The target was a lipid-binding hydrolase from a Saprospiraceae bacterium.

Target sequence: MQLKYYILFFAAVGFLSSCDLGEEPAIEGVAIQEMTGEWWTTFTVGGEDIYGLGHQLITTYNTAGNSTTEMWLDDIQHTWGYKLRVPINFDSQTFGGTDSIPELYFGVKALVNNGQITENDTETSGGNTTDGISFDIEFSNDPGTIYRVEGYRRTGFQEDEH

Starting minibinder: GFSPERIEKWIEALEEYKKKKEENGELTEEEKEKIEHALRFMRRTYPDEASILEKLWEEGKLSDEELIEILVEFLRQQ

A model of the two together, with the target as the first chain:
Amino acid sequence: MQLKYYILFFAAVGFLSSCDLGEEPAIEGVAIQEMTGEWWTTFTVGGEDIYGLGHQLITTYNTAGNSTTEMWLDDIQHTWGYKLRVPINFDSQTFGGTDSIPELYFGVKALVNNGQITENDTETSGGNTTDGISFDIEFSNDPGTIYRVEGYRRTGFQEDEH
Amino acid sequence: GFSPERIEKWIEALEEYKKKKEENGELTEEEKEKIEHALRFMRRTYPDEASILEKLWEEGKLSDEELIEILVEFLRQQ
Repeated sequence: MQLKYYILFFAAVGFLSSCDLGEEPAIEGVAIQEMTGEWWTTFTVGGEDIYGLGHQLITTYNTAGNSTTEMWLDDIQHTWGYKLRVPINFDSQTFGGTDSIPELYFGVKALVNNGQITENDTETSGGNTTDGISFDIEFSNDPGTIYRVEGYRRTGFQEDEH
Repeated sequence: GFSPERIEKWIEALEEYKKKKEENGELTEEEKEKIEHALRFMRRTYPDEASILEKLWEEGKLSDEELIEILVEFLRQQ
């Protein structure tokens, strides 16, 4: 008598267990996590800190769609005031391109060249080693002025804070 | 952002240059470069106005003192 009910329950459990788990769900999370973070950077022209900014914190982060071909590059208005979606090459950890792209704080265009994130090769002001970031940026309302941005990933150690 | 302390020191430097010019001194190339840096900083917010000021300054139609006054006023608003 109860055997037919076990078969029904077993079949129902078996059917639910066979519901599309033949492939693992896609891994969720930040697809470009290694290129994202907070960075202590300098902002120079011709090697000179012409605005006297010292080290300023900027950010890189994933797009809402979790793209693997773009990221947000956002100085959170700590320097010139730029927020833009830059093209990336995740495998080489490079970013930027040949074309000016929309800059969202001031409504100009920005050209990013020579964008690079490097692993564990950059010495902080406190003597620790962390990831590096560097790029050149030019703005359409100040043509011909090439700003150099260089720095390192925020470690969170007191001696590395600015 | 730009710290209030940094802005204040920038204003102080420009005011010294203005005083030097008002006393019939001449600005060094380095001092003129500092004026140009402030003008470039203004261009971030007011690109058309900064371009007009730069042109007038280069043409001698705007004196060092007059440009400094405008830049100091801009910096005080930051």

All structures and binding outcomes here were computed, not measured.

The first candidate changed the binder's arginine 43 to asparagine, arginine 44 to tyrosine and proline 47 to leucine. On the target, Arg43 had rested against Asp142, Arg44 had lain on Trp80 and hydrogen-bonded to its backbone, and Pro47 had grazed Asn141. The combination was predicted to be deleterious, so the starting design remained the reference. No reliable binding mode emerged, perhaps because tyrosine could not reproduce the arginine's hydrogen bond.

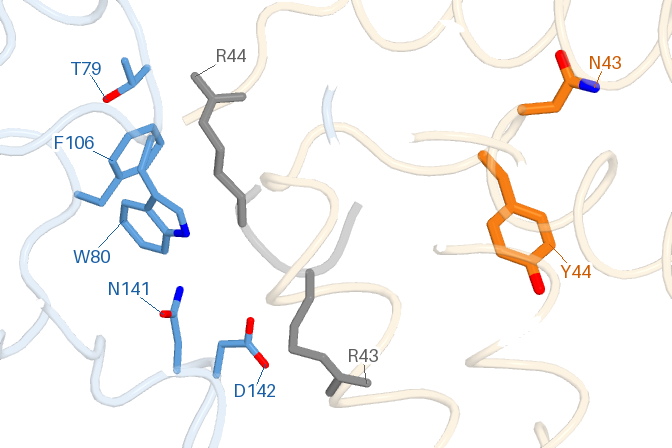
Arginine 44 to tyrosine and arginine 43 to asparagine, overlaid on the reference pose near Trp80, Asn141 and Asp142, with old side chains gray, new ones orange and target residues blue. Throughout, dashed lines are the polar contacts of just the one model drawn; some don't hold up in repeat predictions, and the text doesn't count them.

Next came phenylalanine 2 to tyrosine and arginine 40 to tryptophan. The phenylalanine had contacted the target's Tyr51, Leu53 and Thr79, and the arginine its Asp142 and Thr145. This candidate was inferior by the score and could not be placed with confidence. A rigid, uncharged indole may have been a poor substitute for a flexible cation beside an aspartate.

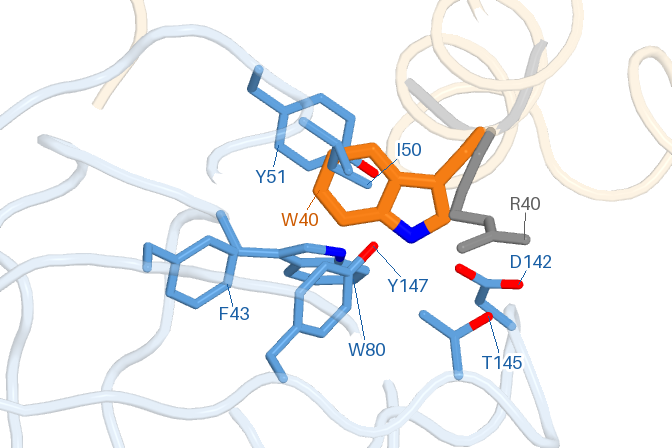
Arginine 40 to tryptophan, overlaid on the reference pose near target Tyr51, Asp142 and Thr145.

Histidine 37 to threonine, arginine 40 to glutamine and arginine 44 to isoleucine replaced the side chains lying against target Ile50, Asp142/Thr145 and Trp80, respectively. Together they were expected to reduce affinity. The binder's position became uncertain, plausibly because all the replacements had less reach and two positive charges were gone.

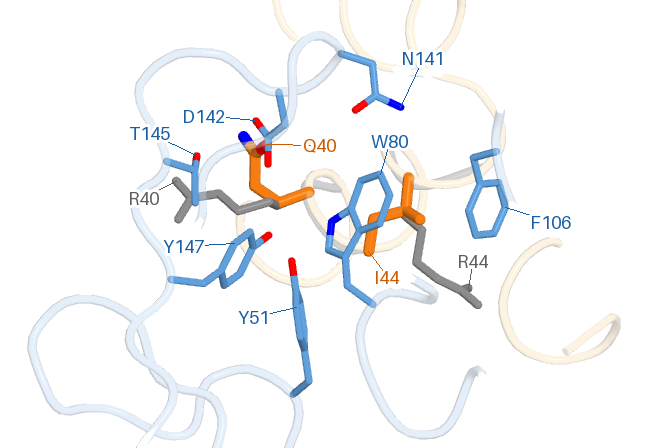
Arginine 40 to glutamine and arginine 44 to isoleucine, overlaid on the reference pose near target Trp80, Asp142 and Thr145.

Another candidate paired arginine 6 to lysine with arginine 40 to valine. In the first helix, Arg6 had hydrogen-bonded to the backbone of target Gly52, while Arg40, in the second, had met Asp142 and Thr145. The prediction was deleterious, with no dependable pose. Lysine kept the charge but not the hydrogen-bonding geometry of a guanidinium, and valine was short and nonpolar, so either could have been responsible.

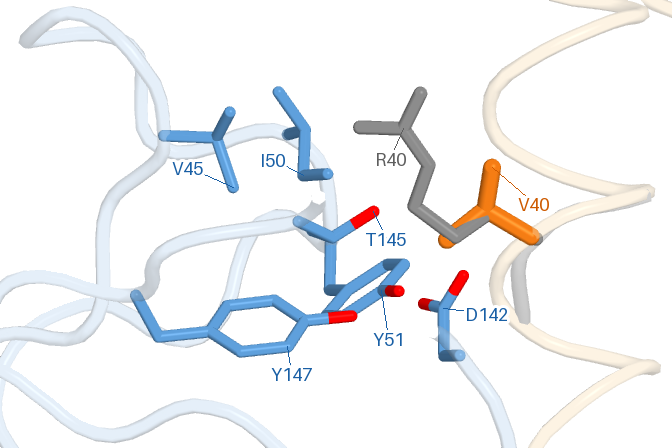
Arginine 40 to valine, overlaid on the reference pose near target Ile50, Asp142 and Thr145.

Tryptophan 10 to phenylalanine and histidine 37 to lysine altered rings that had leaned on the target's Tyr51 and Ile50, respectively. The score put this pair below the reference, and the complex was poorly defined. A smaller ring at 10 and a charged chain at 37 may have covered that hydrophobic stretch less well.

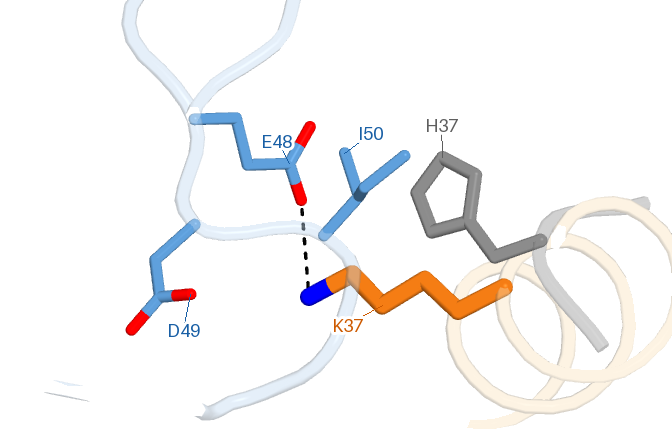
Histidine 37 to lysine beside target Glu48, Asp49 and Ile50.

Glycine 1 to asparagine was tested with histidine 37 to phenylalanine. The glycine had formed a backbone-to-backbone hydrogen bond with target Gln77, and the histidine had touched Ile50. The result was predicted to be neutral, and the reference stayed. Asn1 preserved the bond, which needed no particular side chain, and Phe37 lay against target Glu48 as well as Ile50. Binder Arg43 gained contact and a backbone hydrogen bond with target Asn141, but binder Phe41 left target Tyr51, so gains and losses may have cancelled.

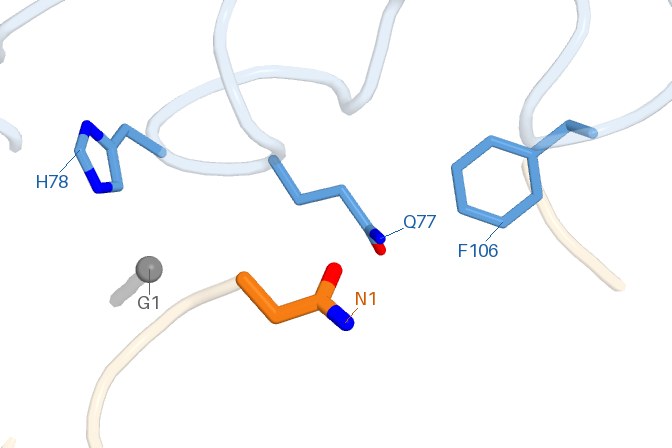
Glycine 1 to asparagine near target Gln77, His78 and Phe106.

Arginine 40 to tyrosine, arginine 43 to asparagine and arginine 44 to glycine were then combined. The first two arginines had bordered target Asp142, and the third had engaged Trp80. Predicted affinity fell, and no convincing complex was found. Removing this whole positive cluster probably made the binder a poorer match for an acidic target surface.

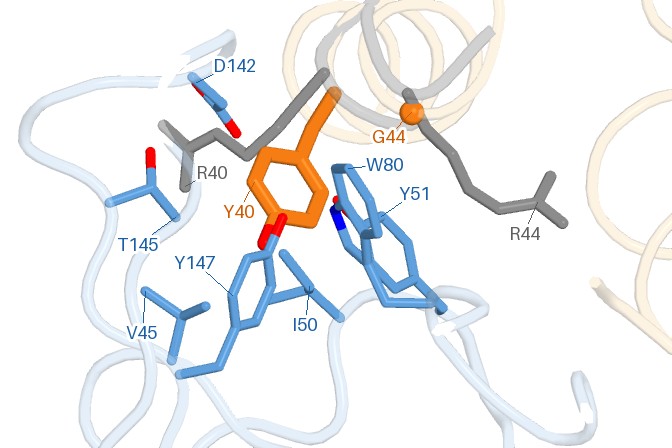
Arginine 40 to tyrosine and arginine 44 to glycine, overlaid on the reference pose near target Trp80, Asp142 and Thr145.

The following candidate carried histidine 37 to phenylalanine, arginine 40 to tyrosine and arginine 44 to tyrosine, at the positions facing target Ile50, Asp142/Thr145 and Trp80. It proved inferior by the score and lacked a trustworthy pose. Since Phe37 had been tolerated earlier, suspicion fell mainly on the lost arginines.

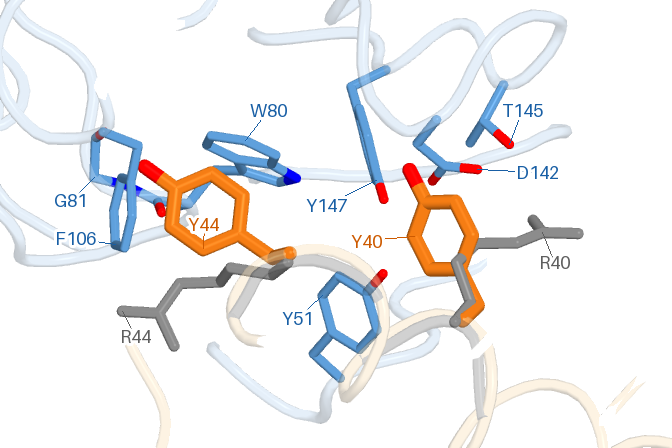
Arginines 40 and 44 to tyrosine, overlaid on the reference pose near target Tyr51, Trp80 and Asp142.

Phenylalanine 2 to serine accompanied arginine 44 to tyrosine. The phenylalanine had sat among target Tyr51, Leu53 and Thr79, and the arginine against Trp80. These mutations were predicted to be deleterious, and the binding mode was unresolved. Serine offered little nonpolar surface, which may have compounded the loss of the arginine's hydrogen bond.

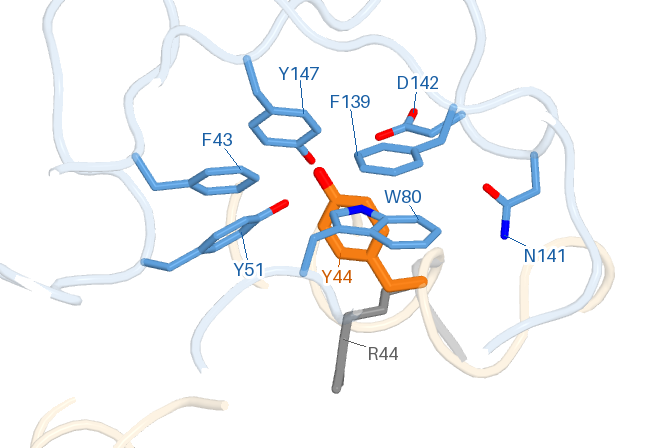
Arginine 44 to tyrosine, overlaid on the reference pose near target Trp80, Asn141 and Asp142.

Phenylalanine 41 to methionine was also tried with arginine 44 to tyrosine, changing the partners of target Tyr51 and Trp80. Affinity was expected to drop. Without a credible pose the cause stayed unclear, although methionine gave up a flat aromatic face, and Tyr44 had appeared only in inferior candidates.

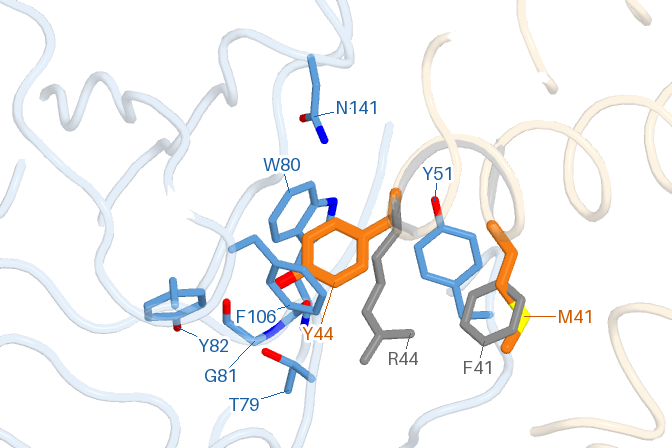
Arginine 44 to tyrosine and phenylalanine 41 to methionine, overlaid on the reference pose near target Tyr51, Thr79 and Trp80.

Arginine 44 to histidine and proline 47 to asparagine replaced the hydrogen-bond donor to target Trp80 and a third-helix residue that had brushed Asn141. By the score this candidate was inferior, and its placement was unreliable. Histidine could donate a hydrogen bond but may have been too short, while losing proline could have loosened the start of the helix.

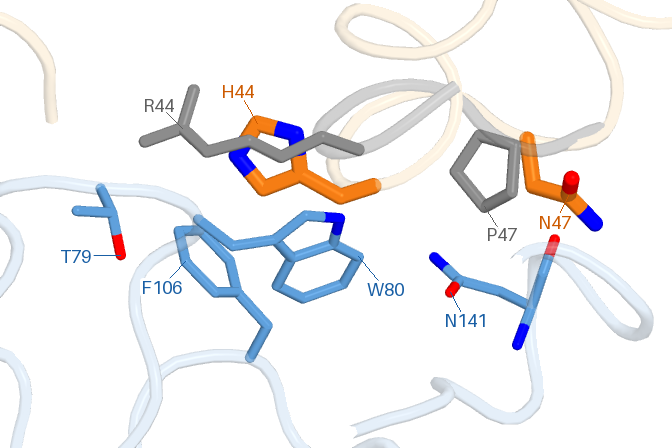
Arginine 44 to histidine and proline 47 to asparagine near target Trp80, Phe106 and Asn141.

Glycine 1 to glutamine, glutamate 29 to proline and serine 51 to alanine came next. Only the glycine had made a steady contact, through its backbone to target Gln77. The set was predicted to be beneficial and became the reference. Gln1 kept that bond, Pro29 and Ala51 stayed off the target, and binder Arg40 gained contact with target Ile50. The contacts explained little, but proline near the start of the second helix and alanine within the third may have stabilized the fold.

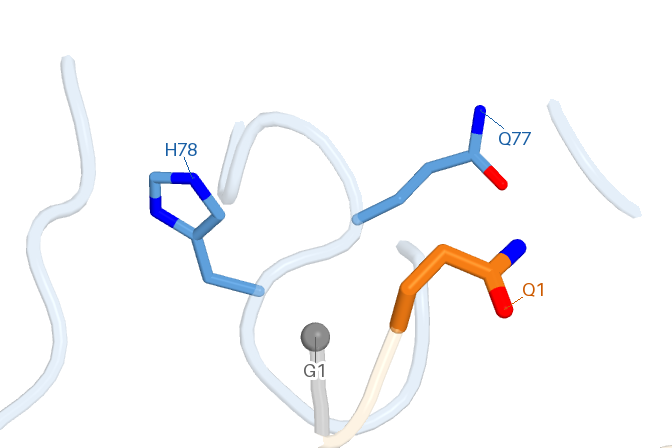
Glycine 1 to glutamine beside target Gln77 and His78.

On that background, glutamate 33 to glutamine was joined by threonine 45 to glycine. The glutamate had sat near the target's similarly charged Glu48, and the loop threonine had no persistent partner. The pair was expected to enhance affinity and was carried forward. Gln33 only skimmed target Glu48, and Gly45 lightly touched Phe106. Relief of charge repulsion was a likely reason, though glycine might also have eased the turn between helices.

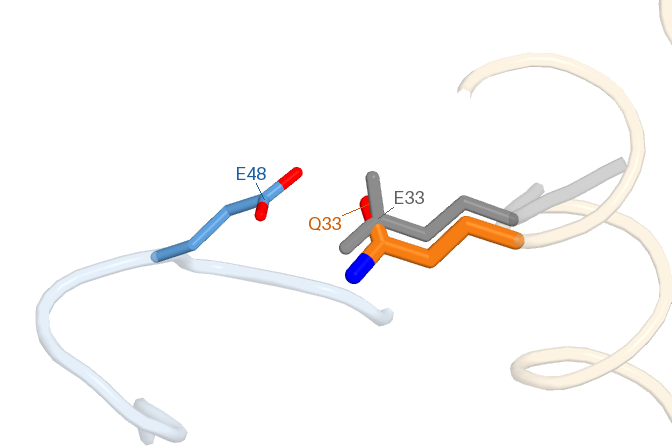
Glutamate 33 to glutamine beside target Glu48.

Histidine 37 to lysine, arginine 40 to glutamine and arginine 43 to glutamate followed. In the updated reference, His37 had touched target Ile50, Arg40 had contacted Tyr51, Asp142 and Thr145, and Arg43 had formed a salt bridge with Asp142. The prediction was strongly deleterious, with no well-defined complex. The target's Asp142 would have lost both neighboring cations and gained an acid, a plausible source of repulsion.

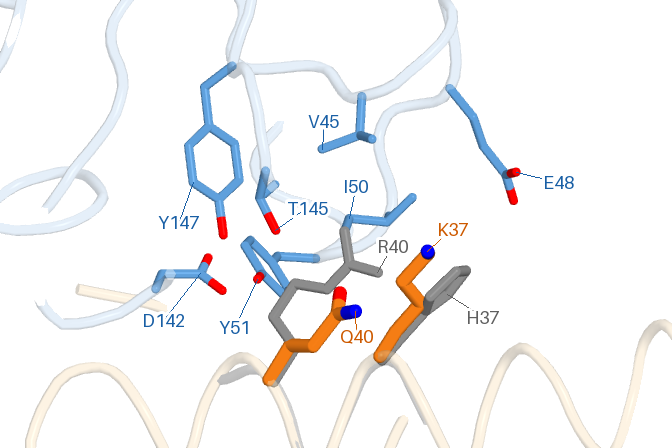
Arginine 40 to glutamine and histidine 37 to lysine, overlaid on the reference pose near target Ile50, Tyr51 and Asp142.

Isoleucine 7 to valine was combined with arginine 43 to tyrosine. The isoleucine had no lasting target contact, whereas the arginine had salt-bridged to Asp142. This candidate was far superior by the score and took over as the reference. Neither new side chain touched the target consistently, but the pose shifted. Binder His37 gained contact with target Thr145 and a backbone hydrogen bond to Tyr51, while binder Glu30 approached the like charge of target Glu48. The binder's Gln1 and Arg44 lost their bonds to target Gln77 and Asn141, respectively, and its Arg40 left Thr145 but now salt-bridged to Asp142. Better overall seating may have explained the gain, which could not be assigned to either mutation alone.

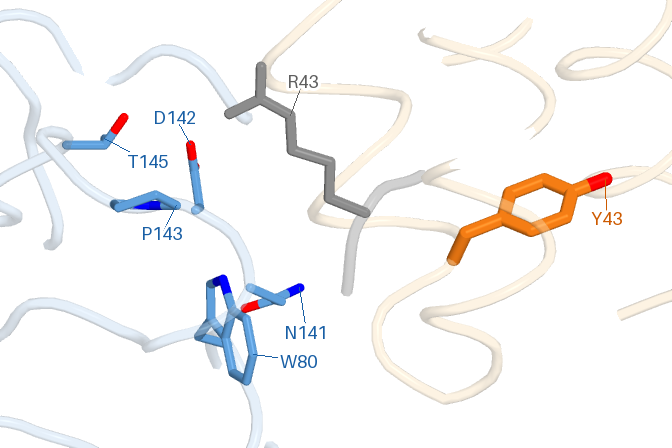
Arginine 43 to tyrosine near target Asn141, Asp142 and Pro143.

Arginine 40 to glutamate and arginine 44 to isoleucine were applied to this design. Besides its salt bridge, Arg40 had made a backbone hydrogen bond to target Asn141, and Arg44 had lain against Trp80 and Phe106 while bonding to the Trp80 backbone. A large reduction in affinity was expected, and no pose was convincing. Glutamate presumably repelled target Asp142, and an isoleucine side chain could not donate a hydrogen bond.

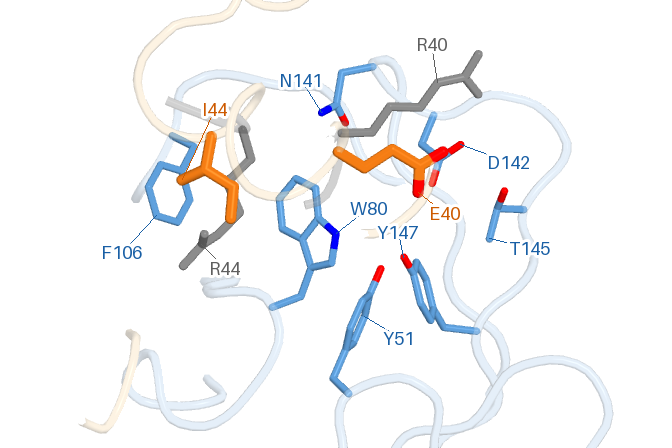
Arginine 40 to glutamate and arginine 44 to isoleucine, overlaid on the reference pose near target Trp80, Phe106 and Asp142.

Glutamine 1 to leucine, tryptophan 10 to valine and glycine 45 to isoleucine made up another candidate. The glutamine and glycine had just grazed target Gln77 and Phe106, while the tryptophan had hydrogen-bonded to the Tyr51 backbone. The mutations were predicted to be highly deleterious. The binder moved, setting Leu1 against target Tyr51 and Leu53, with Val10 and Ile45 making no regular contact. Its Arg6 reached target Leu53 and its Arg40 reached Ile50 and Thr145, but its His37 lost Tyr51 and Thr145. The added packing, and binder Glu30's retreat from target Glu48, apparently did not compensate for the lost hydrogen bonds.

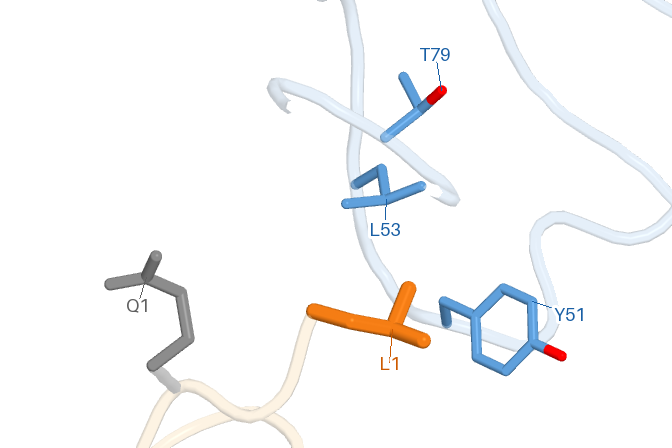
Glutamine 1 to leucine near target Tyr51, Leu53 and Thr79, with the old binder overlaid on the new pose.

Lysine 34 to leucine and phenylalanine 41 to tyrosine altered a salt bridge to target Glu48 and a ring nestled against Tyr51 and Trp80. The candidate was far inferior by the score and could not be positioned reliably. Leucine could not pair with the acid, and the added hydroxyl may have fitted poorly between the aromatics.

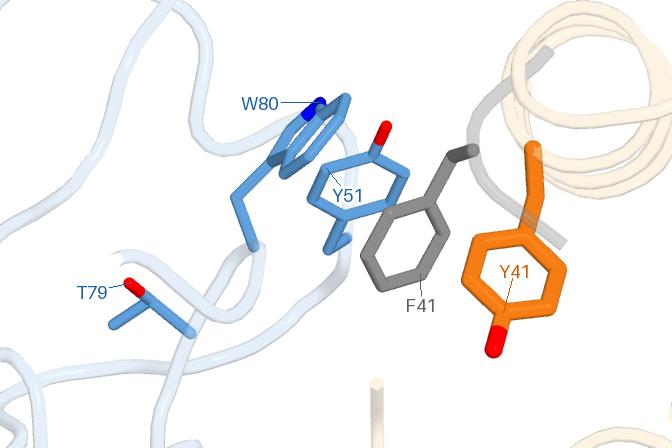
Phenylalanine 41 to tyrosine near target Tyr51, Thr79 and Trp80.

The best design overall therefore carried Gln1, Val7, Pro29, Gln33, Tyr43, Gly45 and Ala51. It was far superior to the start by the score, with a confidently predicted interface.

Final sequence: QFSPERVEKWIEALEEYKKKKEENGELTPEEKQKIEHALRFMYRGYPDEAAILEKLWEEGKLSDEELIEILVEFLRQQ

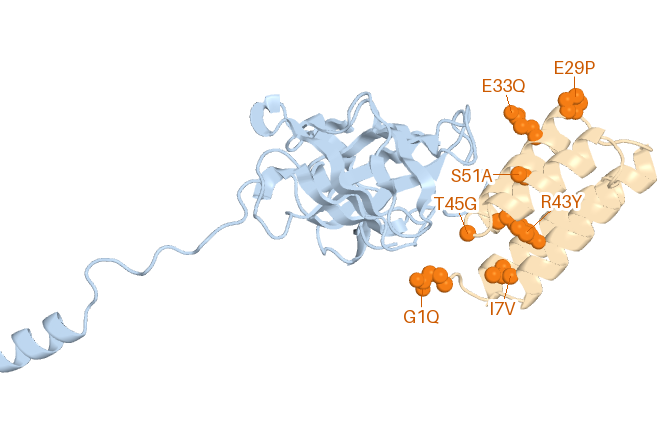
The final complex, with the target pale blue, the binder pale orange and side chains differing from the start as orange spheres.

The predictions favored a binder with aromatic packing flanked by well-placed positive charges. Arginine at 40 paired with target Asp142, arginine at 44 engaged Trp80 and Phe106, and lysine at 34 paired with Glu48. Binder Arg6 and Trp10 donated hydrogen bonds to the target backbone at Gly52 and Tyr51. Phenylalanine suited position 2, against target His78 and Thr79, and position 41, against Tyr51 and Trp80. Position 37, over target Ile50, appeared to prefer a ring, either histidine or phenylalanine.

The predictions argued against replacing Arg40 or Arg44, shrinking Trp10, or putting acids beside target Asp142. They also favored glutamine over glutamate at 33, although the binder's Glu30 remained near target Glu48. Because mutations always came in groups, these preferences were inferences, and the predicted gains all came from changing peripheral positions while keeping the central side chains.